# A nanobody against a Bacillota carbonic anhydrase

The target, a family 3 carbonic anhydrase from Bacillota: MTPEIDNSVFVAEGARVVGDVSIAKNSSIWYNTVVRGDINPIKIGQYTNIQDNCTVHVMYDFPCLIGDYVTVGHNVILHGCTVAANCLIGMGAILLGYAEIGENCIIGAGSLITERKRIPHNSLVMGSPGKIIRQVSPEEIEAIRQSALTYAELAQNYMRSSTYYE

The starting nanobody: QVQLQESGGGLVQPGGSLRLSCAASGSSFSSLNMGWYRQAPGKQRELVAAIGILGNTTYADSVKGRFTISRDNAKNTVYLQMNSLKPEDTAVYYCTAQDPDEAPLYWGQGTQVTVSS

In silico complex, binder last:
Amino acid sequence: MTPEIDNSVFVAEGARVVGDVSIAKNSSIWYNTVVRGDINPIKIGQYTNIQDNCTVHVMYDFPCLIGDYVTVGHNVILHGCTVAANCLIGMGAILLGYAEIGENCIIGAGSLITERKRIPHNSLVMGSPGKIIRQVSPEEIEAIRQSALTYAELAQNYMRSSTYYE
Amino acid sequence: QVQLQESGGGLVQPGGSLRLSCAASGSSFSSLNMGWYRQAPGKQRELVAAIGILGNTTYADSVKGRFTISRDNAKNTVYLQMNSLKPEDTAVYYCTAQDPDEAPLYWGQGTQVTVSS
Repeated sequence: MTPEIDNSVFVAEGARVVGDVSIAKNSSIWYNTVVRGDINPIKIGQYTNIQDNCTVHVMYDFPCLIGDYVTVGHNVILHGCTVAANCLIGMGAILLGYAEIGENCIIGAGSLITERKRIPHNSLVMGSPGKIIRQVSPEEIEAIRQSALTYAELAQNYMRSSTYYE
Repeated sequence: QVQLQESGGGLVQPGGSLRLSCAASGSSFSSLNMGWYRQAPGKQRELVAAIGILGNTTYADSVKGRFTISRDNAKNTVYLQMNSLKPEDTAVYYCTAQDPDEAPLYWGQGTQVTVSS
């Protein structure tokens, strides 16, 4: 199965995108990240960034689904989970199988989202195991969108410039 | 820690212009998304304009074509040029900064803009 990656998507050197993977426009996969859709599909929406050293994999019976305008911080593990649109997944977080993250959520750095956990929309979650701390504010919702747009533009600069490869 | 200080507000007639400035203190200004929010009495805060670390801009529909956001990384300053001001633009204007890898925002104290004859 060959990945279906929109032409506008930046895939950094050292990244590995394998199998039944679809990535929509203006998204980016950063250095040393592995996206492996070998036993179930992985779908990544538009304007979504998967930063350096992430692992995106699936369950034997469940896909990994990542929405639009999602920021996935460095060293995150997404393992057969669903992340709805406009979320920020803090660096070092681990999202386990069948977990469902609603729209406009912030998962704090280093948090553990256990199997089958359901996080309602507009939630700030922190800790290992993750707990809902409060609601995400309208201003934070806009900030998450701006983060996604910043990374989309940064990725386009990488595609236009060879300076970062030398 | 980033601290933000707005200036340039005041009273202006309809159709007039103002330029707001926001000076940032602390490190890493060039790595922060900057923005302006406003809050009129009895209303919720709303985004007016944002400018990313690479200069990309976003504007609320109500200000497009009239307001221009810009940044000067050498001076650690973000600006909002407000032209063709209307009474509806009357609000406290807040400067904001945001690390694009995080969600929480830093806020200035606000500066009052009043558009009235």

The site was mainly a helical stretch of the target from Glu139 to Asn157, with Gln51, His74, Leu88 and Ile106 in loops nearby. Residues are numbered sequentially along each chain, not by an antibody scheme. All structures and effects came from computation, and none was measured in an experiment.

Each mutant of the nanobody was compared with the parent sequence, meaning the best design up to that point.

## CDR2 and CDR1

The first mutant had aspartate in place of Asn56, a CDR2 residue that rested against the target's Glu153. Due to this edit, the predicted interaction was severely undermined, and no reliable binding pose emerged. A negative charge beside the glutamate probably caused repulsion.

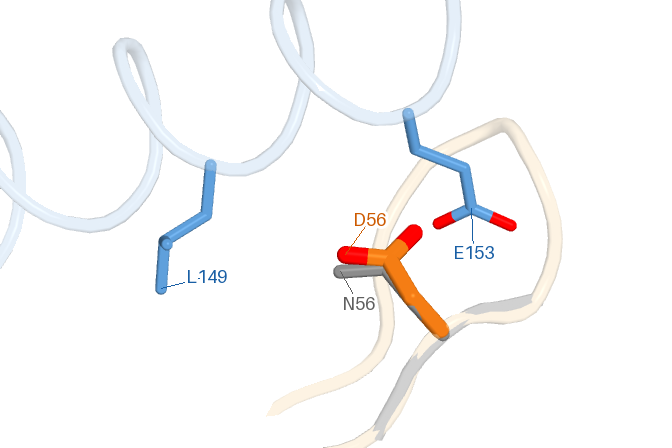
Aspartate in place of Asn56, laid onto the parent's pose near Leu149 and Glu153, with the old side chain gray, the new one orange and target residues blue. The close-ups each come from a single predicted structure, whose polar contacts are dashed; the description keeps to bonds found in a majority of the models.

Isoleucine then went in place of Met34, a CDR1 residue with no consistent target contact. When it came to this edit, predicted binding got worse, and the complex could not be modelled with confidence. The contacts did not explain why, though a β-branched side chain may have disturbed the nanobody's own packing.

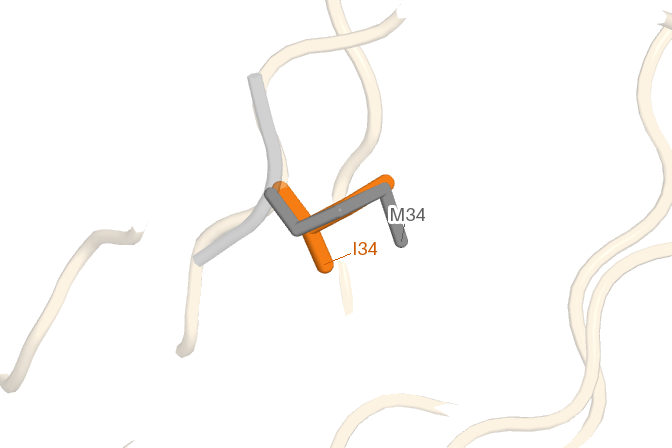
Isoleucine in place of Met34, with no target residue close enough to be drawn.

## CDR3

One mutant combined serine in place of Asp99, asparagine in place of Asp101 and aspartate in place of Glu102. Asp101 had hydrogen-bonded to the target's Gln51 and Tyr151 and leaned on the tyrosine. Asp99 had only grazed the target's Ser147, and Glu102 its Leu88 and Ser147.

Following these edits, the complex was predicted to be much less stable, with no trustworthy pose. Disturbing the hydrogen bonds of Asp101 was a plausible cause, but no single edit could be blamed.

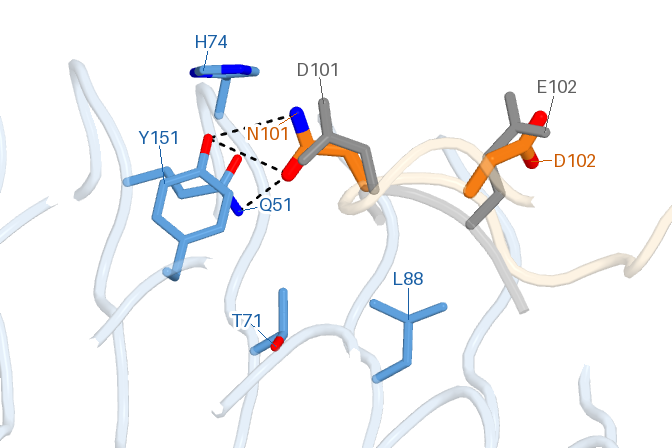
Asparagine in place of Asp101 and aspartate in place of Glu102, near the target's Gln51, His74, Leu88 and Tyr151.

Next came leucine in place of Glu102 alone, changing the residue that skimmed the target's Leu88 and Ser147. For this edit, the model expected binding to fall. Leucine brushed the same two residues and Met91, so it may have given up a well-solvated charge without gaining real hydrophobic packing.

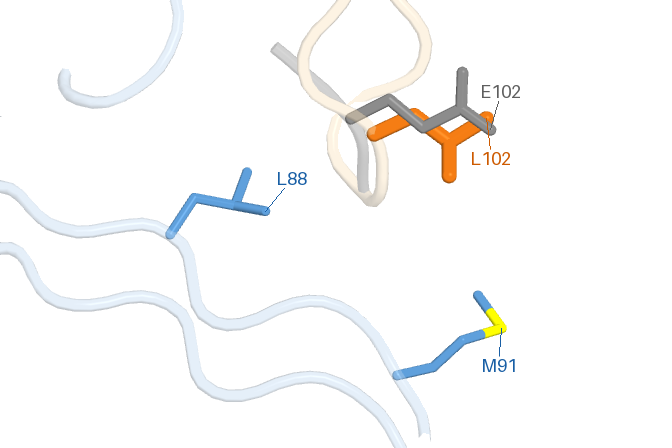
Leucine in place of Glu102, near the target's Leu88 and Met91.

Tyrosine was tried in place of Leu105, which lay against Glu139, Glu140 and Ala143 of the target. Due to this edit, the modelled interaction was badly undermined, leaving no dependable pose. Leucine probably fitted this end of the helix in a way that the larger, rigid ring could not.

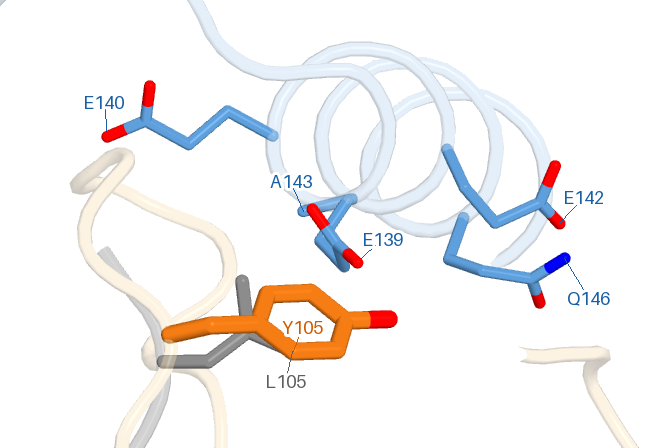
Tyrosine in place of Leu105, near the target's Glu139, Glu140 and Ala143.

## CDR1 and CDR2 along the helix

Another mutant had threonine in place of Asn56, the residue resting on the target's Glu153. Now, when it came to threonine, predicted binding got better, and this mutant became the parent sequence. Thr56 formed a hydrogen bond to Glu153. A neutral hydroxyl can donate to a carboxylate, which likely explained why threonine suited a position where aspartate had not.

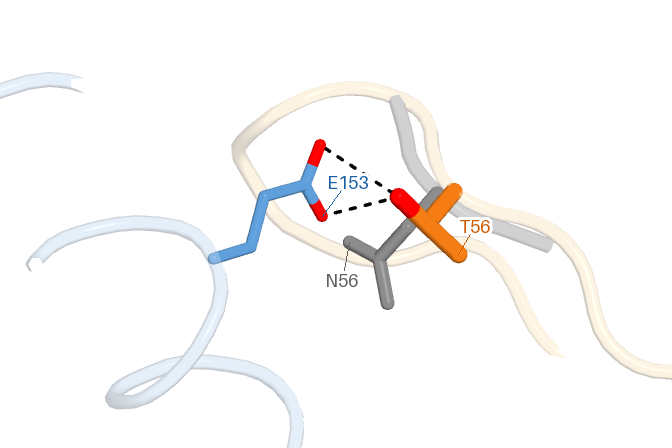
Threonine in place of Asn56, beside the target's Glu153.

Serine went in place of Leu54, which packed against the target's Glu153 and Leu154. Following this edit, the modelled complex was less stable. Ser54 touched Glu153 and hydrogen-bonded to it, but no longer reached Leu154. The new bond apparently did not repay the lost hydrophobic contact.

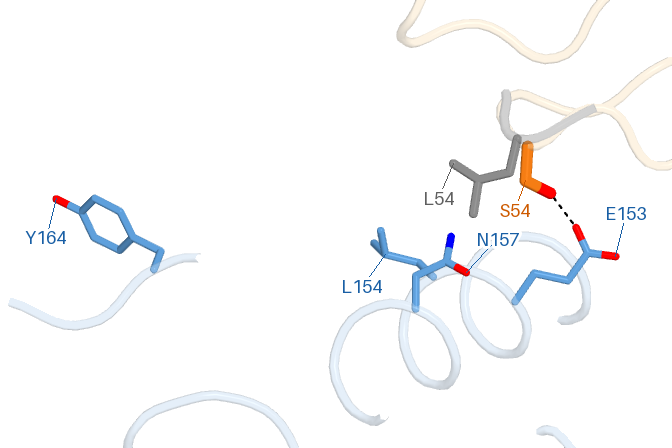
Serine in place of Leu54, near the target's Glu153, Leu154 and Asn157.

In CDR1, isoleucine was put in place of Asn33, which hydrogen-bonded to the target's Thr150. For this edit, the model expected binding to rise, and Ile33 was carried forward.

Isoleucine packed against Gln146 and Thr150 of the target. In the nanobody's CDR2, Leu54 reached the target's Asn157, and the backbones of Gly55 and Thr56 gained hydrogen bonds to Glu153, while in CDR3 Leu105 lost touch with Glu140. Nonpolar packing at position 33 may have seated CDR2 more closely on the helix.

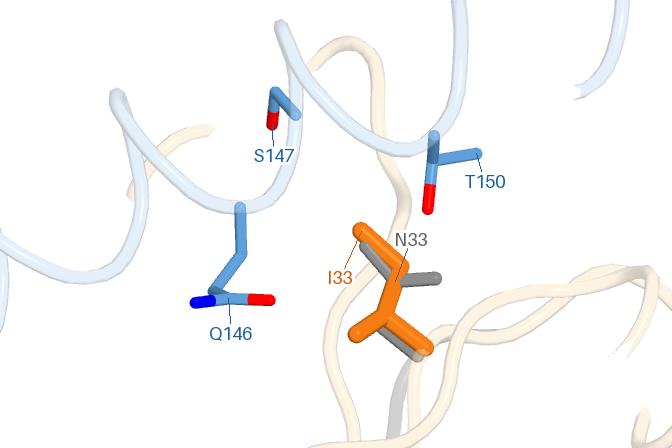
Isoleucine in place of Asn33, near the target's Gln146, Ser147 and Thr150.

The next edit was alanine in place of Thr57, a CDR2 residue without a steady target contact. Due to this edit, the predicted interaction was reinforced, and Ala57 joined the parent sequence. Alanine made no steady contact either, but the nanobody's Ile53 traded its packing on the target's Thr150 for a backbone hydrogen bond to it. The benefit was probably indirect, through a small shift of the loop.

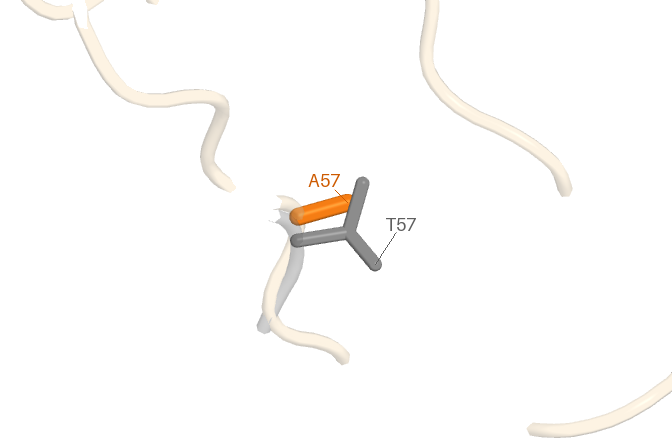
Alanine in place of Thr57, with no target residue close enough to be drawn.

Glutamate was tried in place of Ala50, which sat against the target's Gln146. When it came to this edit, predicted binding got far worse, and no convincing pose was found. A long, charged side chain probably crowded a spot suited to a methyl group, and the target's nearby Glu142 may have repelled it.

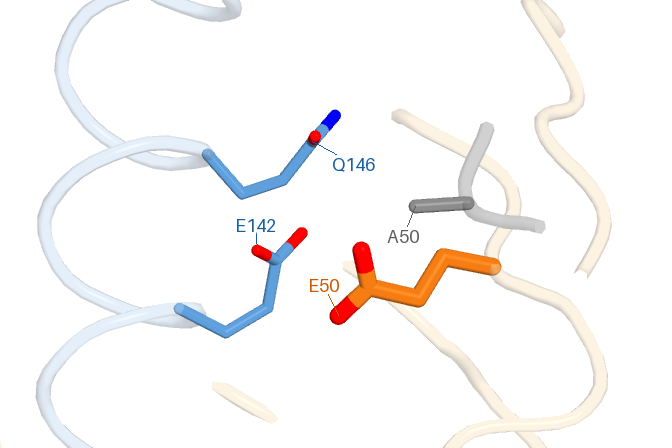
Glutamate in place of Ala50, near the target's Glu142 and Gln146.

Leucine then went in place of Gly52, which had only faint contact with the target's Thr150 and Glu153. Following this edit, the complex was predicted to be about equally stable, so the parent sequence kept glycine. Leu52 packed on both residues and on Leu149. There was evidently room for it, but added contact alone brought no clear gain.

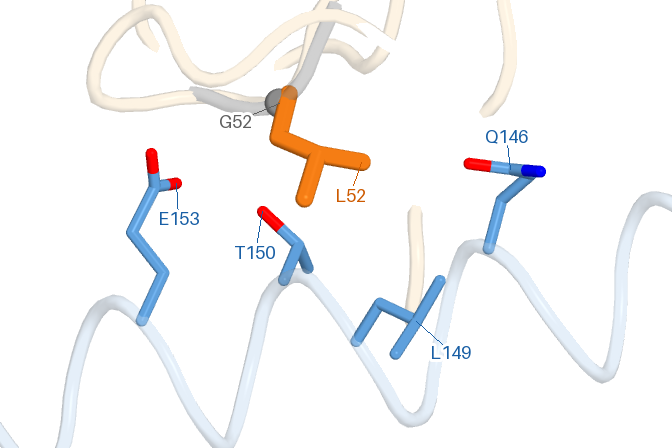
Leucine in place of Gly52, near the target's Leu149, Thr150 and Glu153.

Another mutant had glycine in place of Ser31, a CDR1 residue with no lasting hold on the target. For this edit, the model expected binding to hold, and it was not adopted. Glycine also stayed clear of the target, suggesting that this side chain mattered little.

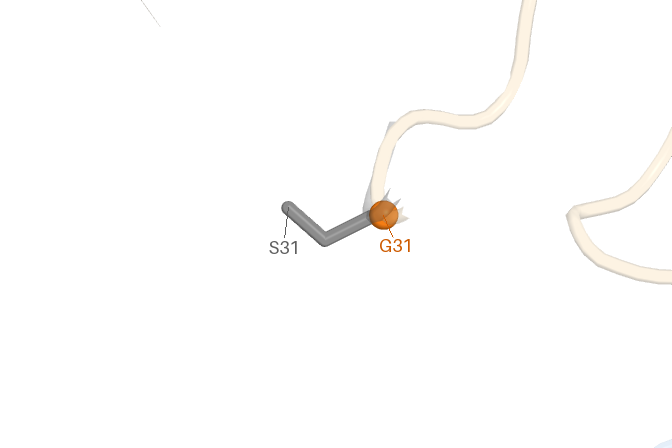
Glycine in place of Ser31, with no target residue close enough to be drawn.

## The loops across the site

Threonine in place of Leu54 was combined with glutamate in place of Gln98 and tyrosine in place of Glu102. Leu54 had packed on the target's Glu153, Leu154 and Asn157, with a backbone hydrogen bond to Glu153. Gln98 had rested on Ala143 and hydrogen-bonded to its backbone and to Ser147, while Glu102 had skimmed Leu88 and Ser147.

Due to these edits, the predicted interaction was greatly undermined. Thr54 lost the Asn157 contact, and both it and Gly55 lost their backbone bonds to Glu153. Glu98 kept the Ser147 bond but lost the one to Ala143, probably because a carboxylate cannot donate to a backbone carbonyl. Tyr102 and Pro100 gained packing on the target's Met91 and Ser147, respectively. The share of each edit could not be separated.

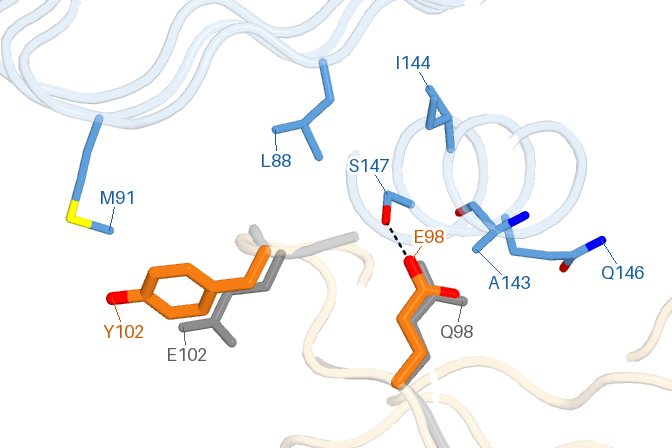
Glutamate in place of Gln98 and tyrosine in place of Glu102, near the target's Leu88, Met91, Ala143 and Ser147.

Tyrosine was next put in place of Asp101, the hydrogen-bond partner of the target's Gln51 and Tyr151. Now, when it came to this edit, predicted binding got much worse. Tyr101 still packed on Tyr151 but made neither bond, and the nanobody's Ile53 slipped from its backbone bond with Thr150 back to packing. This polar spot seemed to need a compact carboxylate, which also fitted the earlier mutant containing Asn101.

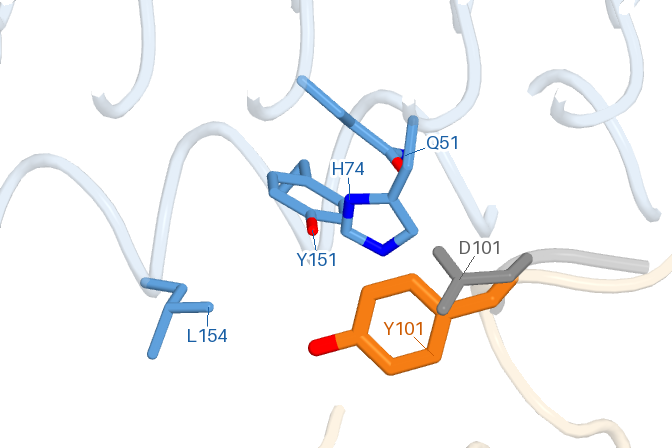
Tyrosine in place of Asp101, near the target's Gln51, His74, Tyr151 and Leu154.

Aspartate went in place of Leu54, which spanned the target's Glu153, Leu154 and Asn157. Following this edit, the modelled complex was far less stable and had no credible pose. Like serine, aspartate offered little nonpolar surface, and it probably added repulsion from Glu153.

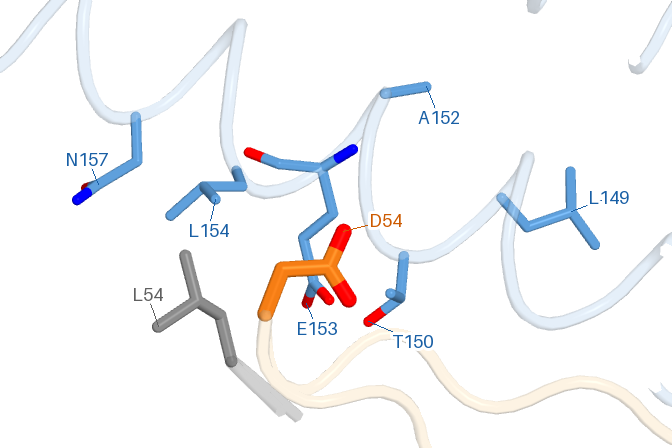
Aspartate in place of Leu54, laid onto the parent's pose near the target's Glu153, Leu154 and Asn157.

Asparagine was tried in place of Thr58, a CDR2 residue hydrogen-bonded to the target's Gln146. For this edit, the model expected binding to stay about level, and the parent sequence was unchanged. Asn58 bonded to the same glutamine, so either small polar side chain seemed to serve.

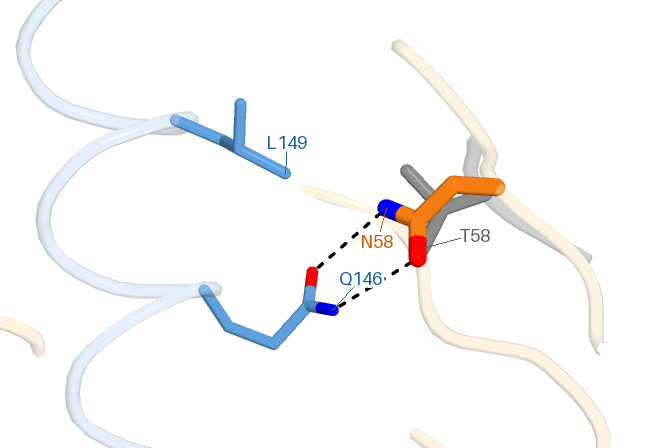
Asparagine in place of Thr58, near the target's Gln146 and Leu149.

One mutant carried methionine in place of Ile33, leucine in place of Ile53 and proline in place of Leu105. Ile33 had packed on the target's Gln146 and Thr150, Ile53 had bonded to Thr150 through its backbone, and Leu105 had lain on Glu139 and Ala143.

Due to these edits, the modelled interaction was sharply undermined. Met33 kept its predecessor's contacts and added Ser147, as did the unedited Pro100, while Leu53 kept the backbone bond. Pro105, however, only grazed Ala143, and the nanobody's Arg45 lost a salt bridge to Glu139. The losses clustered at this end of the helix, making proline a suspect, though it was never tested alone.

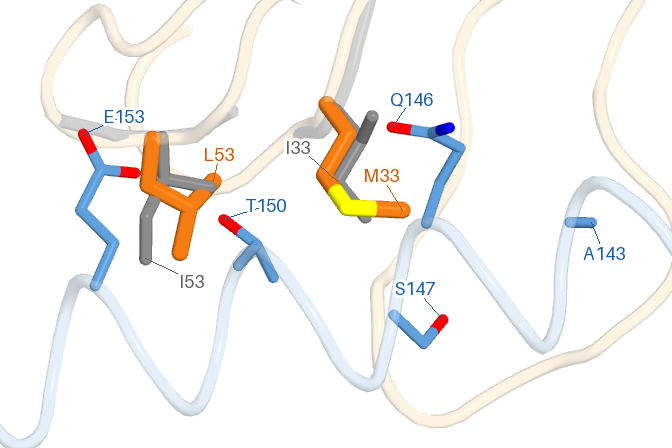
Methionine in place of Ile33 and leucine in place of Ile53, near the target's Gln146, Ser147, Thr150 and Glu153.

Leucine in place of Gly52 and asparagine in place of Thr58 were then combined with tyrosine in place of Pro104. Gly52 had brushed the target's Thr150 and Glu153, Thr58 had bonded to Gln146, and Pro104 in CDR3 had no steady contact.

When it came to these edits, predicted binding got better, and all three were kept. Leu52 packed on Leu149, Thr150 and Glu153, Asn58 retained the Gln146 bond, and Tyr104 made no steady contact. The nanobody's Ile53 gained a backbone bond to Glu153 and its Ala103 reached Glu140, while Leu105 left Glu139. The first two edits had each been neutral alone, so the gain could have come from Tyr104 reshaping CDR3 or from the combination.

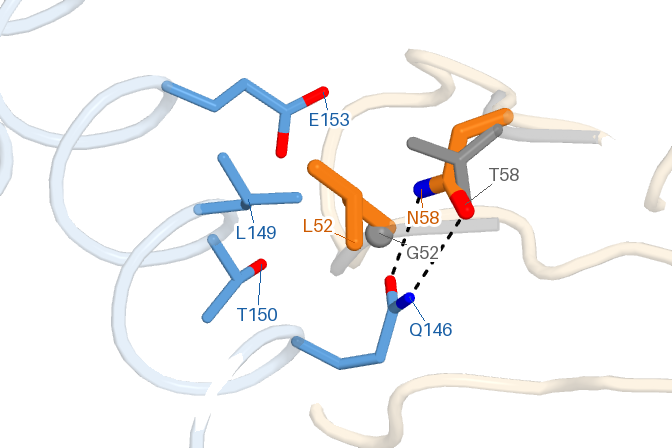
Leucine in place of Gly52 and asparagine in place of Thr58, near the target's Gln146, Leu149, Thr150 and Glu153.

## The whole interface

That mutant was the best design overall, carrying Ile33, Leu52, Thr56, Ala57, Asn58 and Tyr104. It was predicted to bind far better than the starting nanobody, with a confidently modelled interface.

Its sequence: QVQLQESGGGLVQPGGSLRLSCAASGSSFSSLIMGWYRQAPGKQRELVAAILILGTANYADSVKGRFTISRDNAKNTVYLQMNSLKPEDTAVYYCTAQDPDEAYLYWGQGTQVTVSS

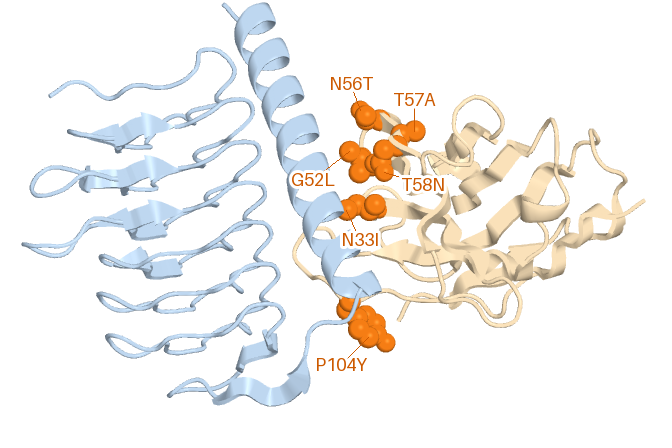
The final complex, with the target pale blue, the nanobody pale orange and side chains that differ from the start as orange spheres.

The predictions favored a binder that combined nonpolar packing along the target's helix with well-placed hydrogen bonds. In the middle, the binder's Ile33 and a small Ala50 lay against Gln146, with Ile33 also covering Thr150, and either threonine or asparagine at position 58 bonded to the glutamine. Farther along, the target's Glu153 took hydrogen bonds from the CDR2 backbone and the hydroxyl of Thr56, while Leu154 favored the hydrophobic reach of Leu54.

In CDR3, the predictions favored keeping Asp101 for the target's Gln51 and Tyr151 and, less certainly, the amide of Gln98 for Ala143 and Ser147. The framework residues Tyr37, Leu47 and Trp107 covered the target's Glu139 and Glu142.

They argued against acidic side chains at binder positions 50, 54 and 56, a small polar residue at 54, tyrosine at 101 or 105, leucine at 102 and isoleucine at 34. Extra contacts alone did not reliably improve predicted binding, and residues that made no steady contact with the target could still change it.